# Substitutions in an antibody Fv against an ArsR family regulator

The target is a bacterial transcriptional regulator of the ArsR family.

Target sequence: MHRAQASTDVFRAIADPTRRAILDRLRAGPANAGALAANFRSSRPSISKHLQVLRKARLVIDTRVGRERVYAVDPVPLQSVAGWLEGYRAFWQASLIKLKRNLEGT

Starting Fv, numbered sequentially along each chain: VH: EVQLVQSGAEVKKPGASVKVSCKASGYSNPLTQDHWVRQAPGQGLEWIGGILASLGRTIYRRKFQGRVTMTADTSTSTVYMELSSLRSEDTAVYYCARILTMSGVYWGQGTLVTVSS VL: DVQVTQSPSSLSASVGDRVTITCRSSQSLLDGDGYNYLSWYLHKPGKAPQLLIYEATSRASGVPDRFSGSGSGTDFTLTISSLQPEDFATYYCMQDWDDPYTFGQGTKVEIK

Predicted complex (target, then binder):
Amino acid sequence: MHRAQASTDVFRAIADPTRRAILDRLRAGPANAGALAANFRSSRPSISKHLQVLRKARLVIDTRVGRERVYAVDPVPLQSVAGWLEGYRAFWQASLIKLKRNLEGT
Amino acid sequence: EVQLVQSGAEVKKPGASVKVSCKASGYSNPLTQDHWVRQAPGQGLEWIGGILASLGRTIYRRKFQGRVTMTADTSTSTVYMELSSLRSEDTAVYYCARILTMSGVYWGQGTLVTVSS
Amino acid sequence: DVQVTQSPSSLSASVGDRVTITCRSSQSLLDGDGYNYLSWYLHKPGKAPQLLIYEATSRASGVPDRFSGSGSGTDFTLTISSLQPEDFATYYCMQDWDDPYTFGQGTKVEIK
Repeated sequence: MHRAQASTDVFRAIADPTRRAILDRLRAGPANAGALAANFRSSRPSISKHLQVLRKARLVIDTRVGRERVYAVDPVPLQSVAGWLEGYRAFWQASLIKLKRNLEGT
Repeated sequence: EVQLVQSGAEVKKPGASVKVSCKASGYSNPLTQDHWVRQAPGQGLEWIGGILASLGRTIYRRKFQGRVTMTADTSTSTVYMELSSLRSEDTAVYYCARILTMSGVYWGQGTLVTVSS
Repeated sequence: DVQVTQSPSSLSASVGDRVTITCRSSQSLLDGDGYNYLSWYLHKPGKAPQLLIYEATSRASGVPDRFSGSGSGTDFTLTISSLQPEDFATYYCMQDWDDPYTFGQGTKVEIK
């Protein structure tokens, strides 16, 4: 029940290209909302709304360091996306085998 | 599930030092912090300081600056607090607290440190 | 330093009572993103403290819904809608707006 809800939240969270870009930036290291706003030339409130969505999907975690709220990526929930995509791996492998055979004239 | 287990009670004389350990098990993340809080008899909770080991950062409450050292051994998942130049007013229960997220705070069972002459 | 002050220092109540505890900060704890850096803890003698409320209004995992937090900026309230036998404890607010992080003096809730 919660697992199905969390999977839905993850797909919704990563559907937005800005939120994917935020996750990519956080892979390079932790950051606060101000640094992310500057990086994306976006308003602080807009970035904060994106972070709330990502936090709800458990794709970002946060902590308090001095006066800063610092965010980092948690990639664990993305396993549900990877699992869903695994069903297409056989198709992609078959297409590559067919292309290889065509190029080799076998 | 996060669990924190602290070292046992200590009795010390004034001027000595004490080193309390806090062994954590369960989940951690790159932003995990470990903080120390104490409660003297008849008193409220008092924050002592904290360590964010992954970023090499420590923060100590000014009144403890120069007397407290917080360290982490990531290979054993153990955090330490050492308090030196002990005084009778340092008699307290010392708690470690692990902060995983804003909503995820977990506490050790406490360690009684008694300073008596 | 940021100071937080609780009221009352103690109270007596019966099971089933509604209990309110206030916490006032010497500085605003509200940031530009709408987060309030105030938490509420429950503490019983011989036990570890327990987080009840974070970010002023958010209930921590596993905390019963009879506990609620409200307020913003400098004035905050913890409410227990119907006191249970296990709720007799000392309650602390704590600010993590800026170092040093500080706790209120505590509010002891005793059975009448």

All structures and binding effects described here are computed, and none has been measured.

## Heavy CDR1

Mutant 1 carries heavy N29I and scores far below the starting design, which serves as the template until a mutant improves on it. Heavy N29 rests against target I61, but with isoleucine in its place the complex cannot be modelled reliably. Pairing two hydrophobic side chains is evidently not enough here. Asparagine may help shape the loop in a way that the β-branched isoleucine cannot.

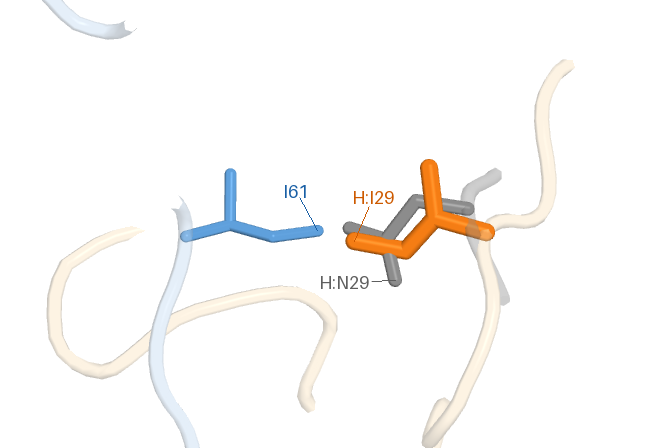
Heavy N29I is shown beside target I61, with the old side chain gray, the new one orange and the target blue. In every panel, a dashed line is a polar contact in that particular model; only those that persist from model to model count as bonds in the text.

Mutant 2 combines heavy Y27V with heavy L31F and is predicted to bind far worse. Heavy Y27 has no consistent contact, whereas heavy L31 nestles among target P30, I61, D62, T63, V70, Y71 and A72. The mutant finds no dependable binding position. A phenyl ring may be too bulky for this patch, although the valine could also contribute.

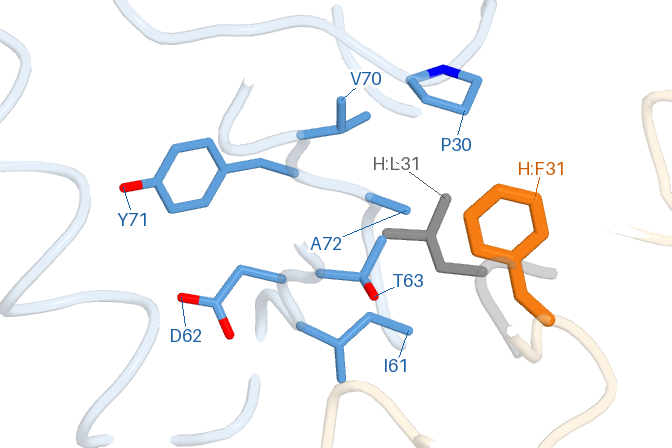
Heavy L31F is laid onto the template's pose among target P30, I61, D62, T63, V70, Y71 and A72.

## The CDR3 loops and their neighbours

Mutant 3, with light W97Y and light D99E, scores above the template. The tyrosine keeps the backbone hydrogen bond to target R64, and it also lies against target R67 and hydrogen-bonds to it. Glutamate, one methylene longer than aspartate, settles against target G66, which the aspartate only grazes. Elsewhere, heavy R57 meets target V65 and heavy L31 loses touch with target D62. Closer engagement of the target loop probably explains the gain, and both substitutions enter the template.

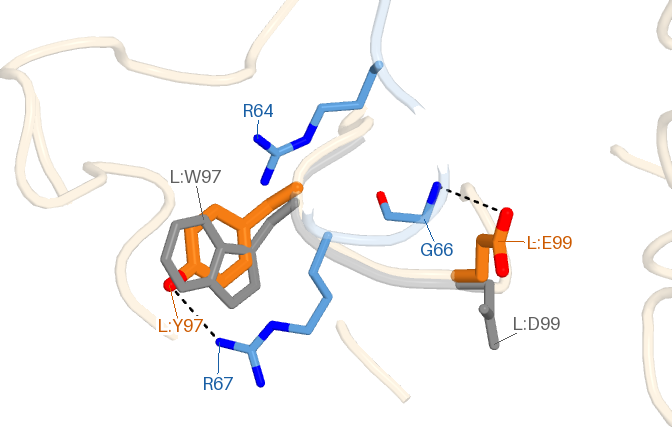
Light W97Y and D99E are shown with target R64, G66 and R67.

Heavy T101S and light G32S together give mutant 4, which is predicted to bind better and becomes the template. Losing a methyl group reduces heavy 101 from packing against target I61 to brushing target I61, D62 and T63. Light S32 just reaches target R44, where glycine has no lasting contact. These faint contacts do not explain the improvement, and neither substitution can be credited alone.

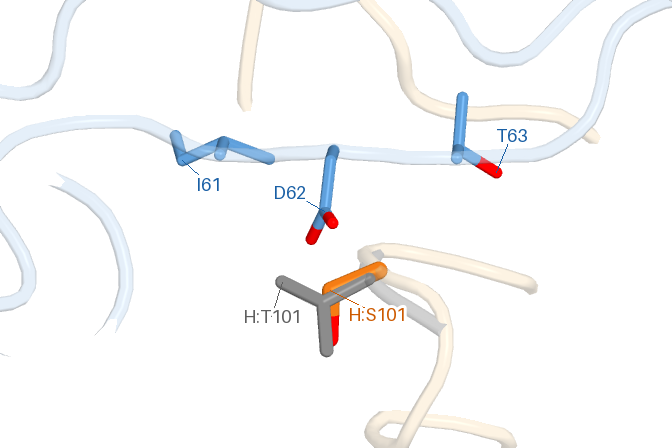
Heavy T101S is shown with target I61, D62 and T63.

## The CDR1 loops and adjoining contacts

Mutant 5 pairs heavy L31I with light D98W and scores far below the template. Isoleucine leaves target Y71 but picks up target I61, D62 and a backbone hydrogen bond to T63. Tryptophan lies against target R67 as aspartate does, while neighbouring light Y97 loses its hydrogen bond to that arginine and light Y37 loses its bond to target R64. Either the altered branching or the removal of a negative charge beside an arginine could outweigh the added contacts.

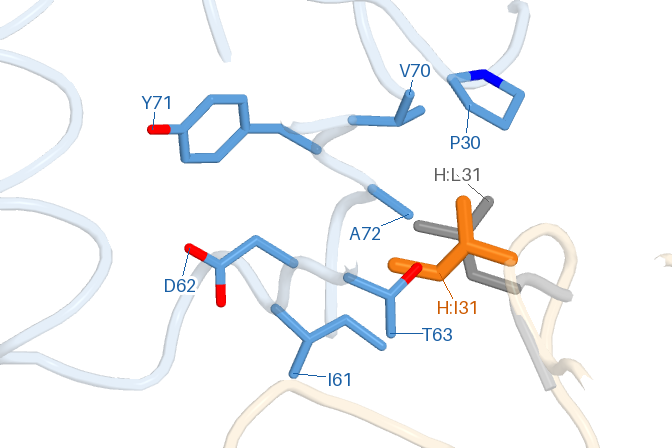
Heavy L31I is shown among target P30, I61, D62, T63, V70, Y71 and A72.

With heavy L31W and heavy S101N, mutant 6 is predicted to bind worse. Tryptophan retains target P30 and A72 but gives up T63, V70 and Y71, while asparagine sits closer against target I61 than serine does. The Fv shifts, and heavy M102 loses its main-chain hydrogen bond with target D62. New light-chain salt bridges do not compensate. The large indole may displace the heavy chain, though its effect is not isolated.

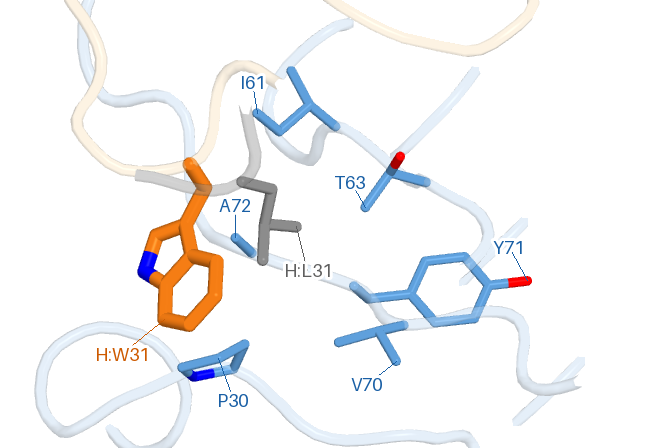
Heavy L31W is shown with target P30, I61, T63, V70, Y71 and A72.

The single substitution light D33F puts mutant 7 far below the template. Aspartate forms a salt bridge with target R44, whereas phenylalanine lies against target S48 and R69. Nonpolar bulk appears to be a poor exchange for negative charge on this arginine-rich surface.

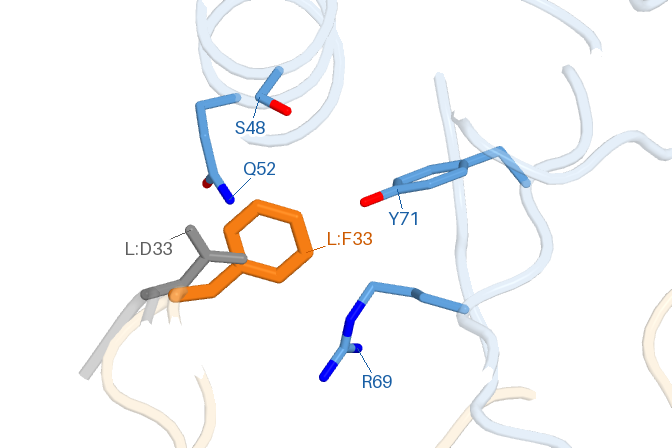
Light D33F is shown with target S48, Q52, R69 and Y71, with the old binder laid onto the new pose.

Mutant 8, heavy Y27N, scores about level with the template and is not carried forward. Tyrosine only skims target D74, and asparagine has no regular partner, so this ring seems to contribute little. That tolerance hints that heavy L31F is the more damaging substitution in mutant 2, although valine need not behave like asparagine.

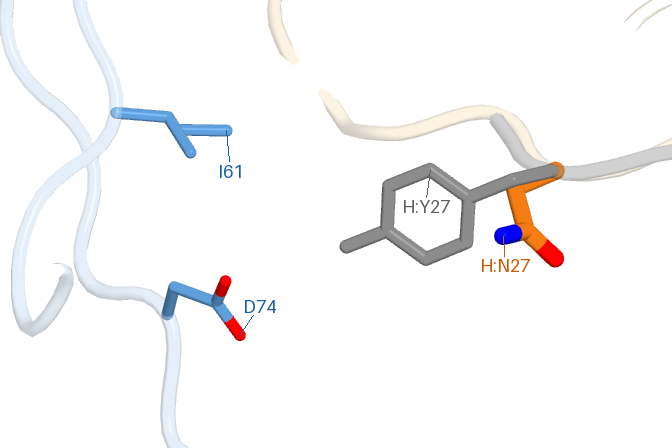
Heavy Y27N is shown with target I61 and D74.

Mutant 9 contains heavy L52I and light Y37K, and its predicted binding is far worse. In the template, heavy L52 touches target V65, while light Y37 lies against target R64 and hydrogen-bonds to both it and target R69. No trustworthy arrangement emerges for the mutant. Repulsion between lysine and these arginines is a plausible cause, but the heavy-chain substitution may share the blame.

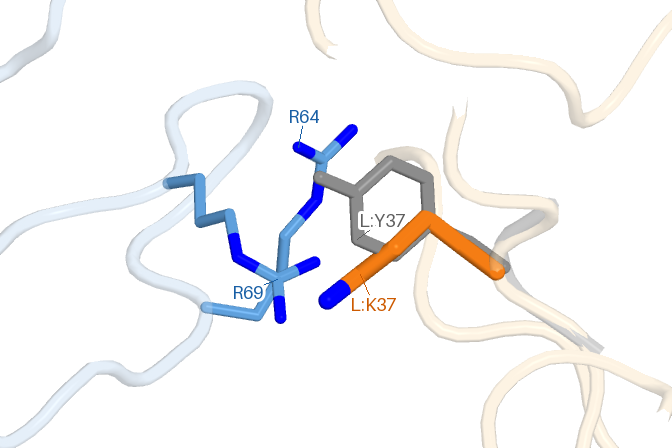
Light Y37K is laid onto the template's pose beside target R64 and R69.

## Light CDR3 and the target loop

In mutant 10, light E99D restores the starting residue, and the design scores below the template. Glutamate in the template fits against target G66 and hydrogen-bonds to its backbone, while aspartate scarcely reaches it. Because the charge is unchanged, the comparison points to side-chain length and supports a role for glutamate in mutant 3.

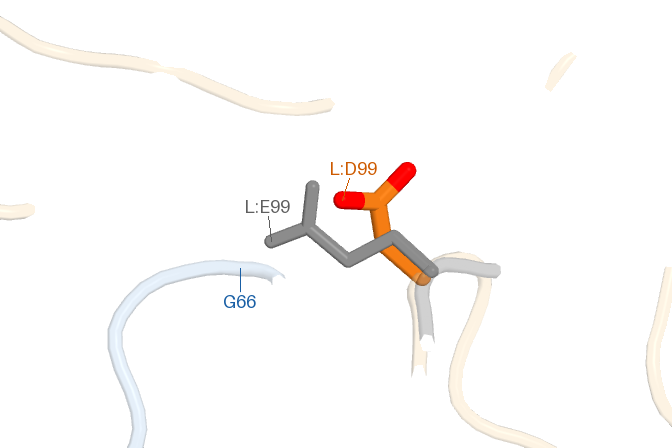
Light E99D is shown beside target G66.

Mutant 11, light Y97T, is predicted to bind worse. The hydrogen bond to target R64 survives, as it comes from the binder's backbone, but the bond to target R67 disappears. Threonine also has a hydroxyl, yet is probably too short to place it where tyrosine does. The salt bridge from light D33 to target R44 is lost as well.

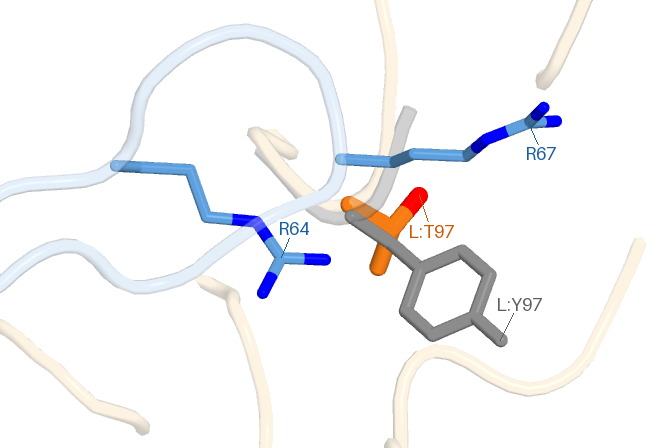
Light Y97T is shown with target R64 and R67.

Heavy Y27F accompanies light Y97N in mutant 12, which scores below the template. Phenylalanine drops the marginal contact with target D74. Asparagine adds a hydrogen bond to target R64 but forfeits the one to R67, and the links from light D33 to target R44 and light E99 to the target G66 backbone break. Given the tolerance of heavy 27 in mutant 8, the light-chain substitution is the likelier cause.

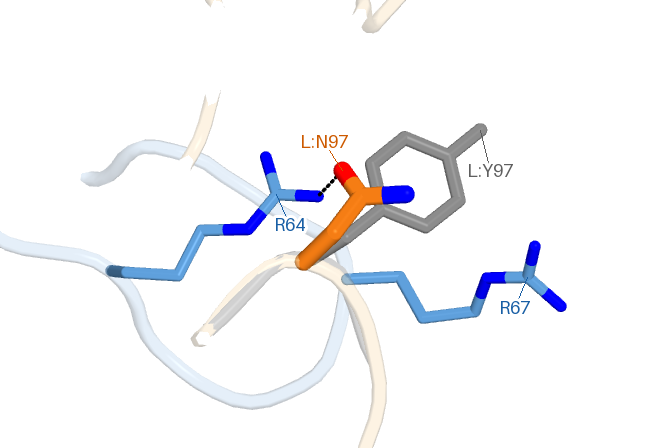
Light Y97N is shown with target R64 and R67.

Mutant 13 introduces heavy R57H and light Y97H and is predicted to bind far worse. The heavy-chain histidine loses arginine's contact with target V65. The light-chain histidine keeps the backbone bond to target R64 but makes none to R67. Light D98 also parts from target R67, and light D33 from target R44. Loosening both chains' hold on this segment may explain the large drop, though their shares cannot be separated.

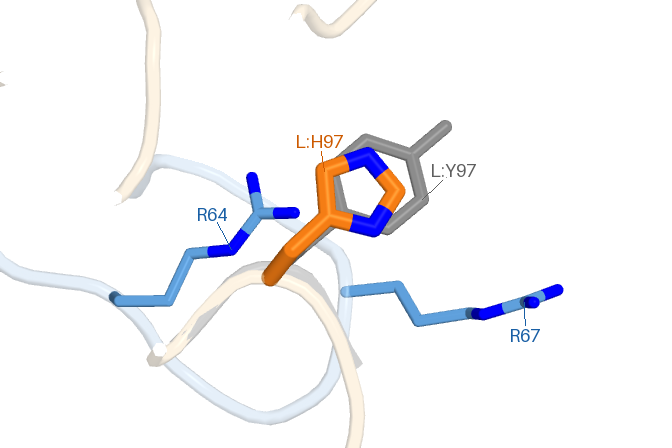
Light Y97H is shown with target R64 and R67.

Light Y101L leaves the predicted binding of mutant 14 essentially unchanged, and the template keeps its tyrosine. Leucine cannot make tyrosine's hydrogen bond to the backbone of target G66, while light D33 gains one to target S48. Either the lost bond matters little or the new one offsets it.

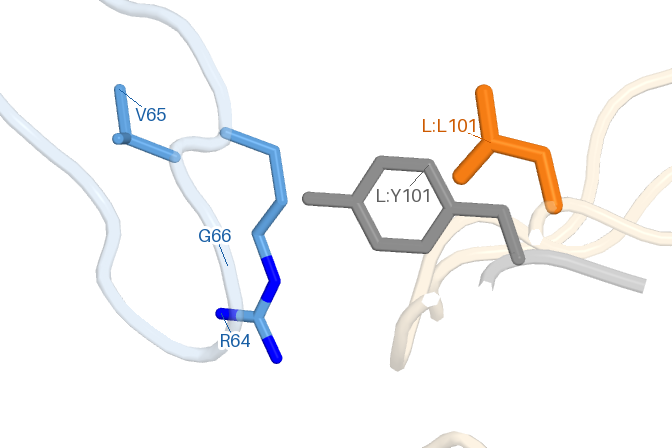
Light Y101L is shown with target R64, V65 and G66.

## The light chain and the target arginines

Mutant 15, bearing light D33K and light E99Q, scores far below the template. Lysine reverses the charge that pairs with target R44, and glutamine neutralizes the side chain that bonds to the backbone of target G66. The modelled complex is too uncertain to assign new contacts. Losing the acid at light 33 is a likely cause, as in mutant 7, but glutamine's effect alone is unknown.

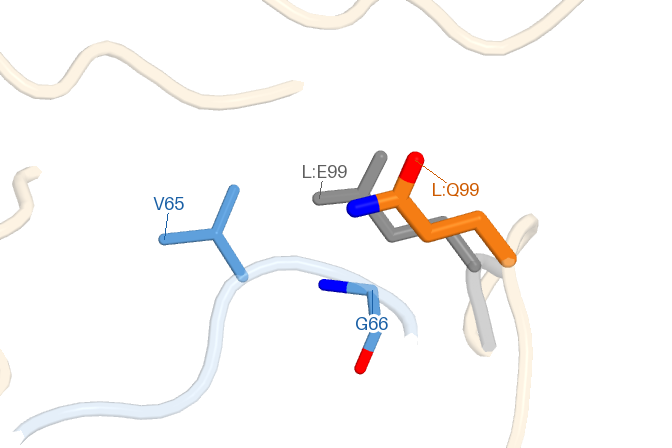
Light E99Q is shown with target V65 and G66.

Mutant 16 carries light Y37D and scores above the template, which it replaces. Aspartate stays against target R64 and turns tyrosine's hydrogen bonds with target R64 and R69 into salt bridges. Light D31 also gains a salt bridge to target R64, and heavy L31 and S101 close onto target D62 and I61, respectively. Light Y101 loses its bond to target G66, a loss also tolerated in mutant 14. Charge complementarity would account for both this gain and the poor result with lysine here in mutant 9.

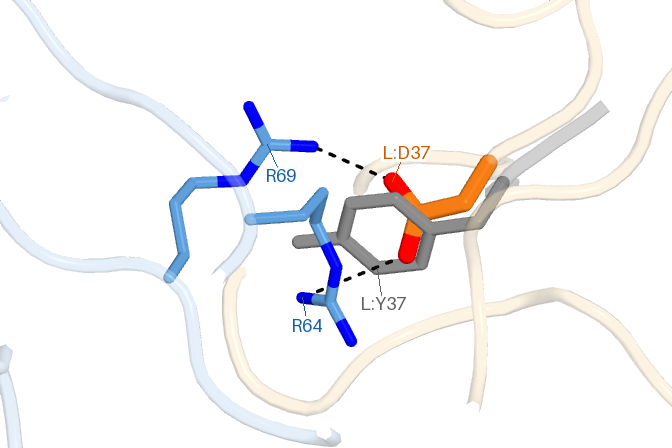
Light Y37D is shown with target R64 and R69.

## The whole interface

Mutant 16 is the best design overall and is predicted to bind far better than the starting Fv, with a confidently modelled interface. It carries heavy T101S and light G32S, Y37D, W97Y and D99E.

Final sequence: VH: EVQLVQSGAEVKKPGASVKVSCKASGYSNPLTQDHWVRQAPGQGLEWIGGILASLGRTIYRRKFQGRVTMTADTSTSTVYMELSSLRSEDTAVYYCARILSMSGVYWGQGTLVTVSS VL: DVQVTQSPSSLSASVGDRVTITCRSSQSLLDSDGYNDLSWYLHKPGKAPQLLIYEATSRASGVPDRFSGSGSGTDFTLTISSLQPEDFATYYCMQDYDEPYTFGQGTKVEIK

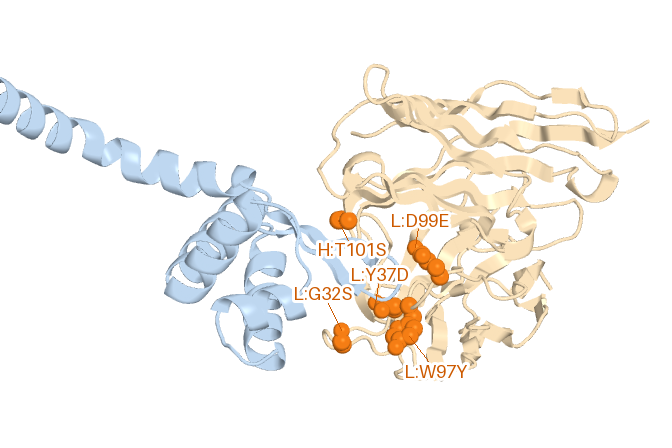
The final complex is shown with the target pale blue, the binder pale orange and the side chains that differ from the start as orange spheres.

The predictions favor an acidic light chain facing the target's arginines. Light D31 and D37 pair with target R64 and R69, light D33 with target R44, and light E55 with target R55 and R69. Single substitutions directly support aspartate at light 33 and 37. At the target loop, reach seems to matter: tyrosine is favored at light 97 to bond with target R67, and glutamate at light 99 to meet target G66.

On the heavy chain, the predictions favor keeping N29 against target I61 and L31 in the patch around target P30, V70 and A72, although every replacement of that leucine comes with a second substitution. Heavy L52 and R57 cover target V65, and heavy Q33 and M102, never varied, hydrogen-bond to the target strand from D62 to R64. The serines at heavy 101 and light 32 are favored as a pair, while heavy 27 and light 101 each tolerate at least one replacement.

The changes to avoid, as far as these predictions go, are positive charge or nonpolar bulk in place of the acids facing the arginines, shorter side chains at light 97 and 99, isoleucine at heavy 29, and probably aromatic or β-branched residues at heavy 31.